Residue replacements in a helical minibinder against a MarR-type domain

A histidine on an early helix of the target marks one edge of this site, a polar, partly aromatic side chain between a nonpolar patch and a group of charged residues. The target is an HTH marR-type domain-containing protein from Negativicutes, a member of a family best known for DNA-binding transcription regulators. The binder is a three-helix minibinder of 70 residues. Every structure, contact and ranking described here is computed by a model; none is measured, and whether any of these designs binds is unknown.

Target sequence: MHHSKVDLSSLQIHALETLRGEKIVTMTVLANELRMPKTQTTRIVDKLVSRKLVQREYDSTDRRIIKVSLTEAGLELLNFVVNDAIEILADKLKSLDEKDLSVLSSTATRMIEVVKALPL

Starting design: MDYEKVIEAFSEAEKAYAKASPENRKKILALADAYYESMKEDLKKLGLGDDLEREFEILYRAFKGYAKNN

Predicted complex (target, then binder):
């Protein structure tokens, strides 16, 4: 059950997250953000387009420039991926013994406290 | 519950970011980055990196995407 409910690789998810943040980018920009060769980036985009999660557009002034963006389905799937990650994380954290959980929760608590102490 | 703090840290950062000055937004981004790196190190020390790092990274990148759009 708590294998991910979404059949996407970490790299595919990273590509979707990048596109949500940047909205629309060239293939060159996407490759740079993923720190991957253009060839591998193209293969990832091909798979995401075939699943209708990503779409390609020609640049209006230079058709050799291909831009990529999320579809509505891609955005919806990414929202589901985030919620699924929360569920998986919660289930695994609940299974930890008290000592291990205390290490992780202490780190989280310190960050939250510093953030909340910032002046408005 | 202690585990909730781990899950909630990025959402708490997001809430603070929404209200923050530009100067404090930069501090919150730095704190989120530092938290992400510290948590990865903790997971590695506990032998949980392969189990939890993927999910934790998804939450971190969701926060970074939120910050970039707002």

The histidine is the target's H14, which the binder's R61 reaches with a hydrogen bond. Beside it, binder helix 3 covers the target's V81, V82, A85 and L89, while helices 1 and 2 lie along a second nonpolar stretch that includes L104, A108, I112 and V115. Acidic E17, E22 and E33 and basic K92 and K116 surround these surfaces. The starting design is the first baseline.

The first mutant carries L59Q/K68R, both in binder helix 3. Its predicted grip on the target neither tightens nor loosens, and the baseline stays. L59 rests on the target's I86; Q59 keeps that contact and adds a hydrogen bond to the backbone of V82. K68 pairs with E22, and R68 pairs with both E22 and E33. Arginine preserves the positive charge that these acids suit, which probably explains why the change is tolerated, though the contacts do not show why the extra bonds bring no gain.

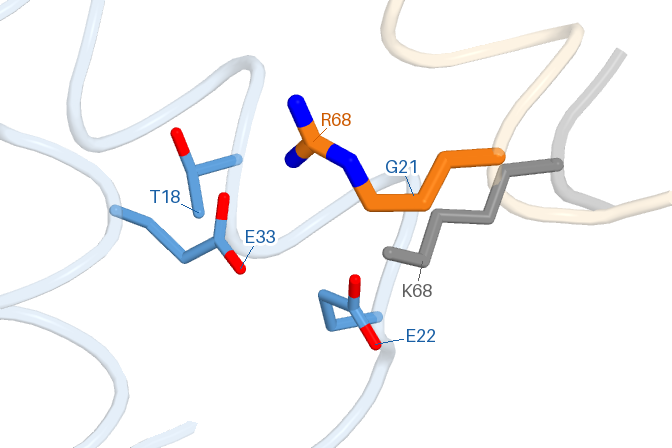
Close-up of K68R near the target's T18, G21, E22 and E33, with the old side chain in gray, the new one in orange and the target's residues in blue. Each close-up shows one of several predicted models, with close polar atoms joined by dashes; the text goes by what most predictions agree on, which may be fewer bonds.

The next mutant combines R54F/E55Q on helix 3. With the starting design as the baseline, the pair is predicted to raise affinity for the target, and it becomes the new baseline. R54 makes a hydrogen bond to the backbone of the target's L8; F54 gives this up and lies against S9, S10 and I13. Q55 touches the same A85, I88 and L89 as E55 did, without the negative charge. A likely reason is that an aromatic ring suits nonpolar I13 better than a charged side chain does, but the two replacements are not separated.

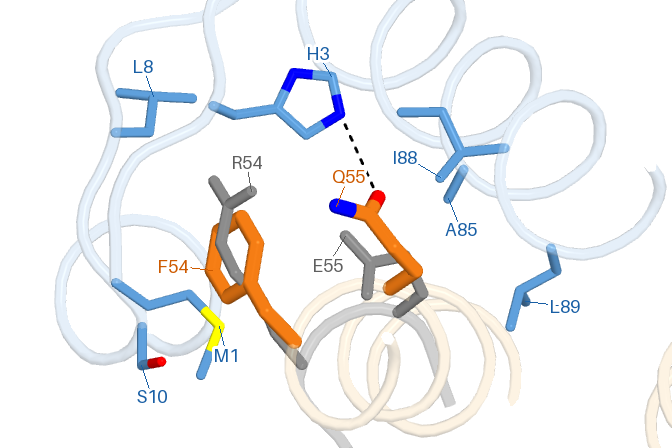
Close-up of R54F and E55Q beside the target's M1, H3, L8, S10, A85, I88 and L89.

A16Y/M39L/R61Y touches all three helices. For this mutant, the predicted association with the target is on par with the baseline, which is kept. A16 hardly meets the target, whereas Y16 reaches V115 and K116. L39 retains only a faint contact with L104 and loses T107. Y61 still covers H14 and E17 but lacks the hydrogen bond to H14 and the contact with I13. The new tyrosine contacts at position 16 may offset these losses.

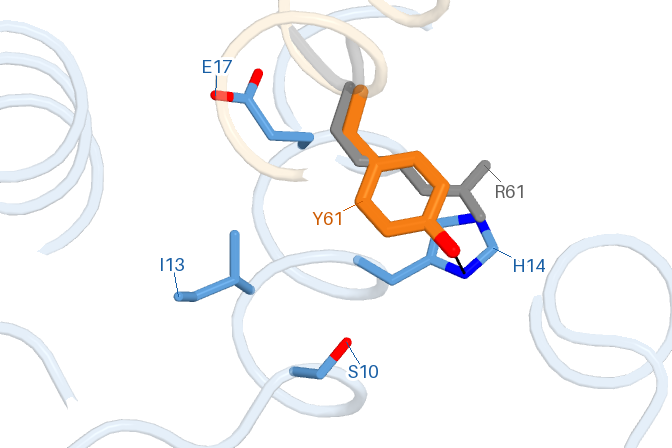
Close-up of R61Y beside the target's S10, I13, H14 and E17.

In the following mutant the replacements are Y3L/A32L/N69I. With them in place, the target is predicted to be engaged worse than by the baseline, so they are dropped. Y3 spans A90, L93, K94 and L101; L3 holds only A90 and L93. L32 gains M111, and I69 touches R20 and G21 but loses the hydrogen bond to K23. Nearby, the binder's V6 loses L93 and L104, and this weaker nonpolar contact may contribute to the drop.

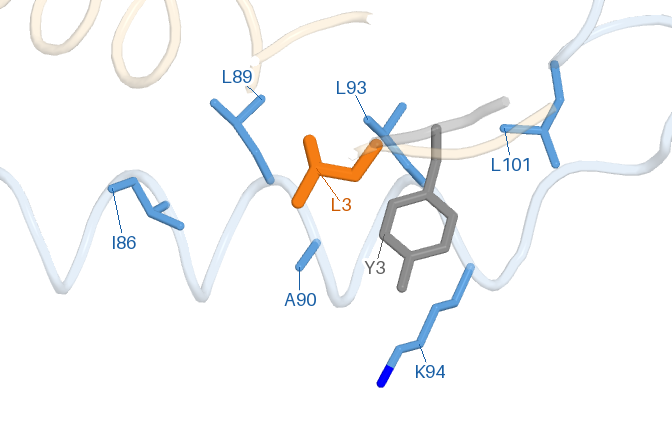
Close-up of Y3L beside the target's I86, L89, A90, L93, K94 and L101.

N24T/I58T pairs a replacement in helix 2 with one in helix 3. The mutant is predicted to stick to the target worse than the baseline, and it is not kept. T24 preserves the hydrogen bond to the backbone of the target's P119 and adds L118, while T58 still meets V81, V82 and A85. The replaced positions therefore do not account for the result. Elsewhere, E12 loses its salt bridge with K116 and K68 loses the one with E33, which may matter.

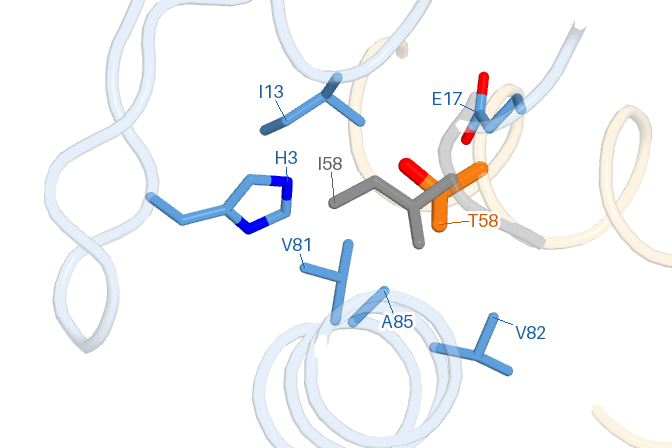
Close-up of I58T beside the target's H3, I13, E17, V81, V82 and A85.

K5T/I7V/A62R places two replacements in helix 1 and one in helix 3. Engineered into the baseline, they are predicted to tighten binding to the target, and all three are carried forward in the new baseline. T5 exchanges T109 and I112 for A108, and V7 keeps I86, L89 and A90 but loses L93. A62 hardly meets the target, whereas R62 covers E17, R20 and V82, forms a salt bridge with E17 and a hydrogen bond to N79, and bonds to R20 through its own backbone. The opposite charge of E17 plausibly favors arginine, despite the like charge of R20 close by. The share of each replacement remains unknown.

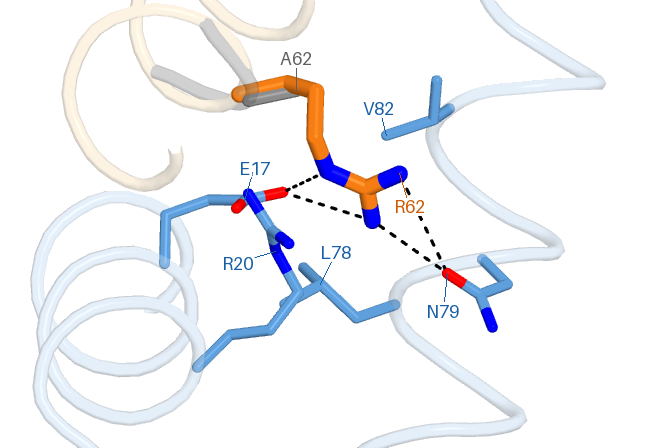
Close-up of A62R beside the target's E17, R20, L78, N79 and V82.

L31V/K44E/I58T is tested on this new baseline. The predicted grip of the mutant on the target neither tightens nor loosens, and the baseline stands. V31 keeps V114 and V115 and adds M111. Position 44 has no steady contact with the target, with either lysine or glutamate. T58 loses I13 but holds V81, V82 and A85. Valine stays nonpolar, like leucine, which probably helps position 31 accept the change.

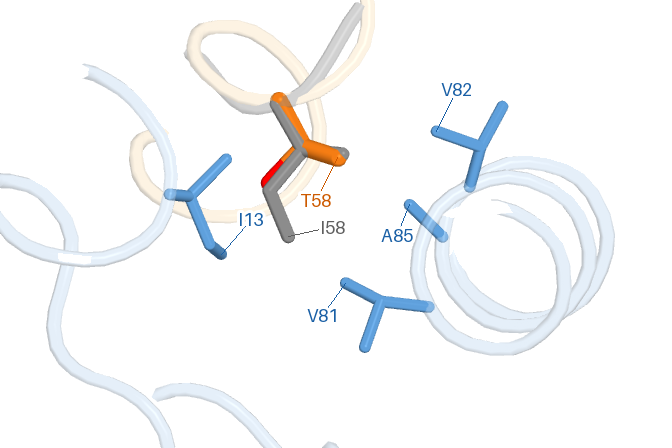
Close-up of I58T beside the target's I13, V81, V82 and A85, in the L31V/K44E/I58T mutant.

A16Y/I58T brings two earlier replacements together. Relative to the baseline, the pair is predicted to keep affinity for the target unchanged, and it is not adopted. Y16 again reaches V115 and K116, while T58 retains V82 and A85 but not I13 or V81. The salt bridge between the binder's E12 and the target's K116 also disappears. The larger aromatic side chain at position 16 may compensate for what is lost.

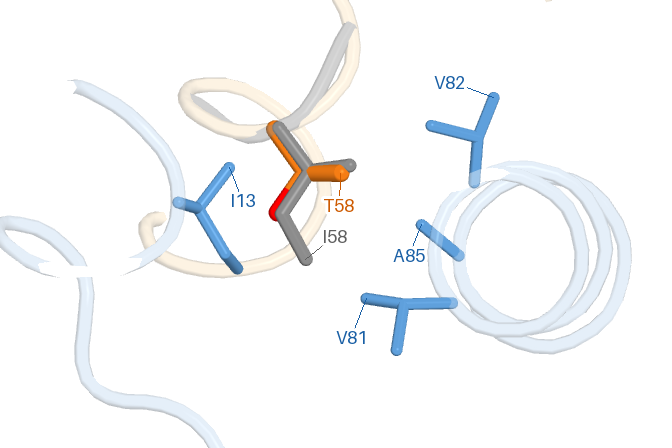
Close-up of I58T beside the target's I13, V81, V82 and A85, in the A16Y/I58T mutant.

The next mutant carries T5V/N24T/E57G. Its association with the target is predicted to be disfavored relative to the baseline, which remains in place. V5 touches S105 as well as A108, and T24 keeps both L118 and the hydrogen bond to the backbone of P119. G57, by contrast, has no steady contact where E57 bonds to S10. The binder's I28 also loses V115 and L118. Glycine has no side chain to replace that of glutamate, a possible part of the cause.

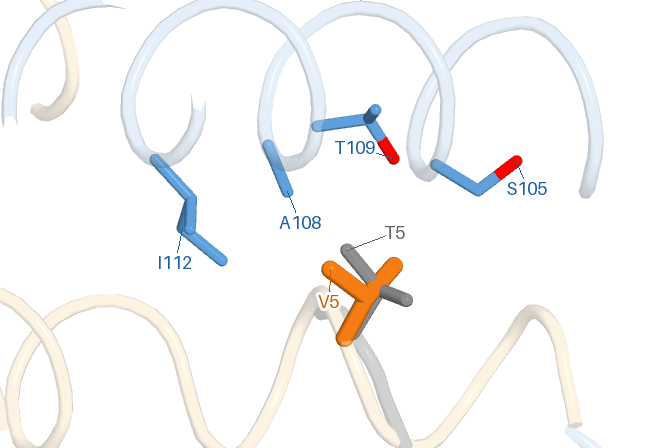
Close-up of T5V beside the target's S105, A108, T109 and I112.

N24V/Q55I makes two polar positions nonpolar. With this pair in place, the target is predicted to be engaged worse than by the baseline, and neither replacement is kept. V24 still touches L118 but loses the hydrogen bond to the backbone of P119, which a valine side chain cannot make; this may weaken the mutant. I55 meets the same A85, I88 and L89 as Q55, so the contacts give no clear verdict on it.

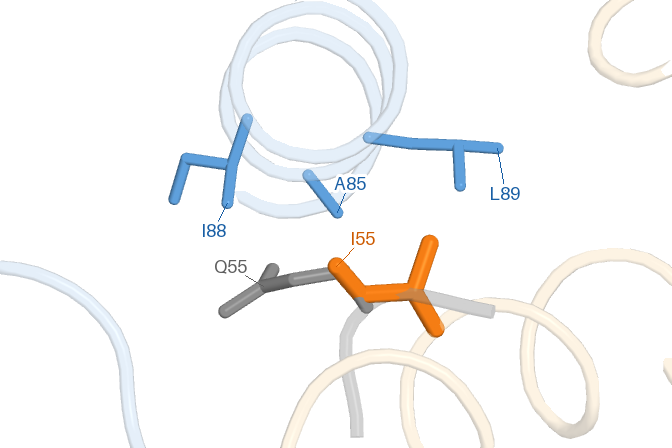
Close-up of Q55I beside the target's A85, I88 and L89.

V7I/L31W/D51Q changes one position in each helix. The mutant is predicted to stick to the target as well as the baseline does, and the baseline is retained. I7 recovers L93 while keeping I86, L89 and A90. W31 holds V114 and V115 and extends to L118. Q51 replaces the salt bridge with K92 by a hydrogen bond. The added nonpolar contacts may balance the lost charge pairing.

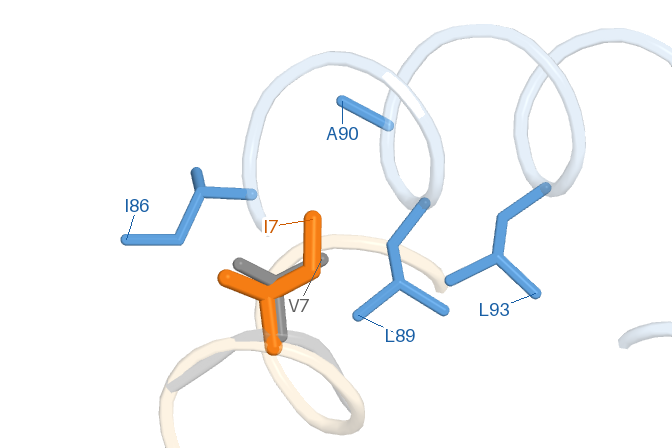
Close-up of V7I beside the target's I86, L89, A90 and L93.

In Y3E/L31V, one replacement sits in helix 1 and the other in helix 2. Engineered into the baseline, they are predicted to preserve binding to the target, without improving on it, so the baseline stays. E3 gives up A90 and L101 but keeps L93 and K94. V31 again holds V114 and V115 and adds M111. The negative charge of E3 beside positive K94 may compensate for the lost ring.

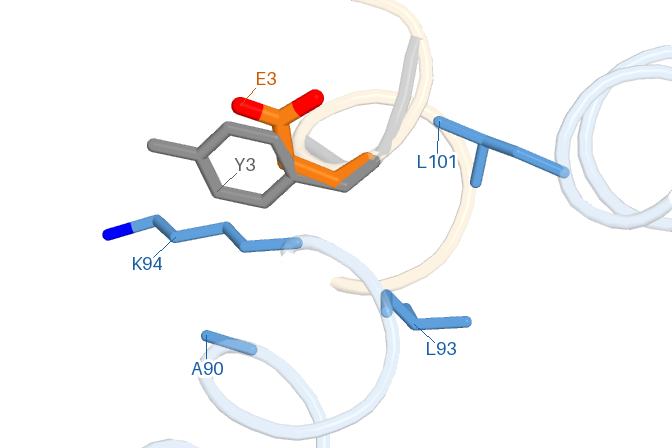
Close-up of Y3E beside the target's A90, L93, K94 and L101.

V6A/F56Y/R62M follows. The predicted grip of this mutant on the target loosens, and the baseline is unchanged. A6 makes only faint contact where V6 covers L93, L104 and S105. Y56 gains a firmer contact with L89. M62 still touches E17 and V82 but loses the salt bridge with E17 and the hydrogen bonds to R20 and N79. Methionine has no charge to pair with E17, a probable contributor, although the smaller A6 may also weaken the interface.

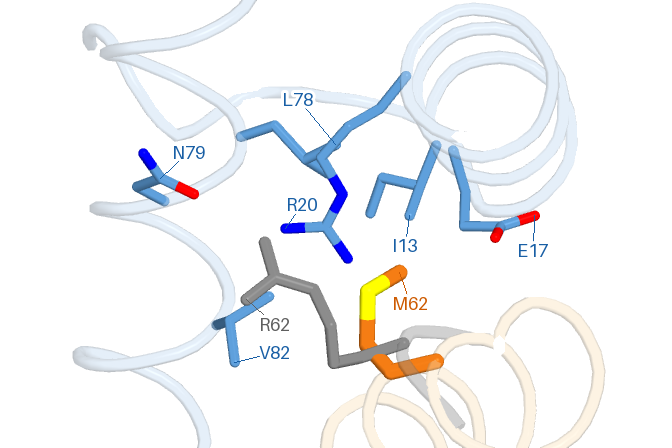
Close-up of R62M beside the target's I13, E17, R20, L78, N79 and V82.

Y35G/R61Y/R62A alters helix 2 and two neighbors in helix 3. Relative to the baseline, the mutant is predicted to lower affinity for the target by a large margin, and it is set aside. Y35 covers T107, A108 and M111, of which G35 keeps only faint traces of T107 and M111. Y61 loses the hydrogen bond to H14, and A62 loses the salt bridge and hydrogen bonds of R62. The large fall plausibly reflects the removal of so much side chain, but no single replacement can be blamed.

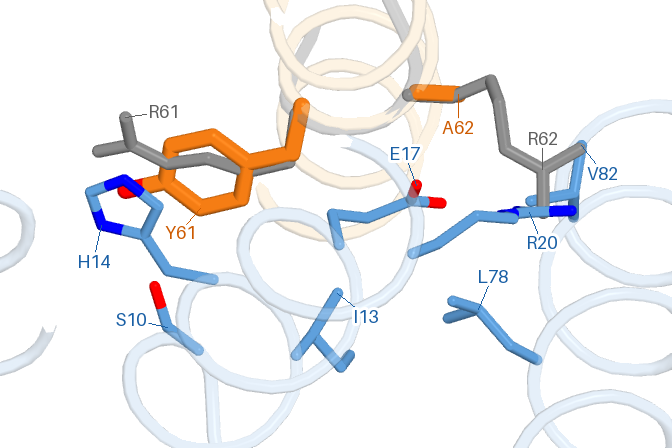
Close-up of R61Y and R62A beside the target's S10, I13, H14, E17, R20, L78 and V82.

Y3E/N24T/R62A combines replacements from all three helices. For this mutant, the predicted association with the target is disfavored relative to the baseline, which is kept. E3 retains L93 and K94, and T24 retains L118 and the bond to P119. A62 touches only V82. Y3E was tolerated beside L31V, so suspicion falls more on the other two, and the lost charge pairing with E17 is a reasonable candidate.

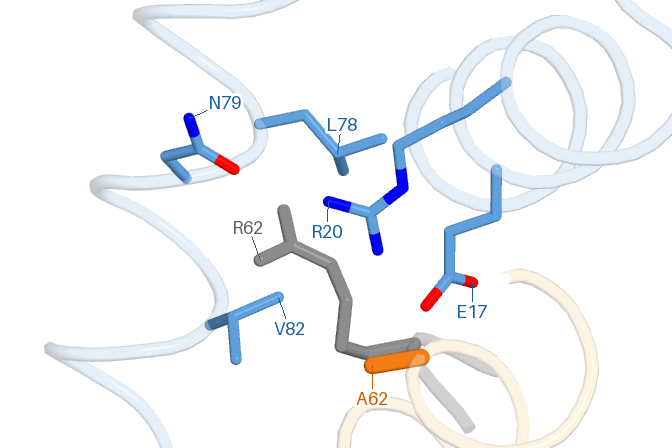
Close-up of R62A beside the target's E17, R20, L78, N79 and V82.

The last mutant carries L46K/G65T. With these replacements, the target is predicted to be engaged worse than by the baseline, and they are not adopted. K46 gains a salt bridge with D100 and keeps V103, but loses L104. T65 adds a contact with E17. A charged lysine probably suits nonpolar V103 and L104 less well than leucine does, even with D100 nearby.

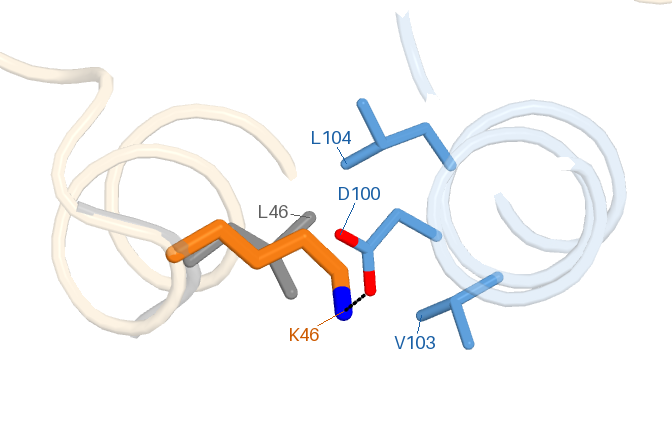
Close-up of L46K beside the target's D100, V103 and L104.

The overall best is therefore the mutant that joins R54F/E55Q to K5T/I7V/A62R, predicted to bind far better than the starting design.

Final design: MDYETVVEAFSEAEKAYAKASPENRKKILALADAYYESMKEDLKKLGLGDDLEFQFEILYRRFKGYAKNN

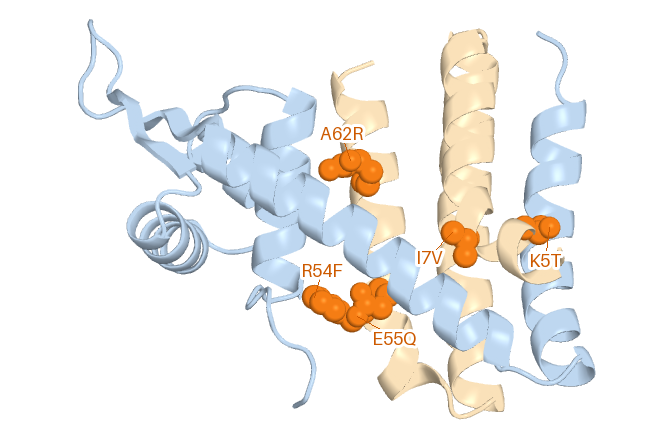
The whole final complex, with the target in pale blue, the binder in pale orange and the side chains that differ from the start as orange spheres.

Taken together, the predictions favor a binder that matches nonpolar surface with nonpolar side chains and places charge only where the target offers a partner. At position 62, arginine beside E17 is the most consistent feature: it arrives in an improved mutant, and methionine or alanine there accompanies a decline each time, though never alone. Phenylalanine at 54 suits the surface around I13, and glutamine at 55 appears preferable to glutamate or isoleucine, again with doubt because each was tested in company. Position 46 seems to want a nonpolar side chain against V103 and L104, and position 6 one larger than alanine. Tyrosine at 35 is best kept, since its loss accompanies the largest predicted fall. Asparagine at 24 also merits keeping: threonine and valine both appear only in weaker mutants, even though threonine retains the bond to P119. Other positions are more permissive. Position 31 accepts leucine, valine or tryptophan, position 7 valine or isoleucine, and position 58 threonine in two of three mutants. What the predictions advise against is stripping side chains down to glycine or alanine at contacting positions, removing the positive charge facing E17, and burying a new charge against the nonpolar patch.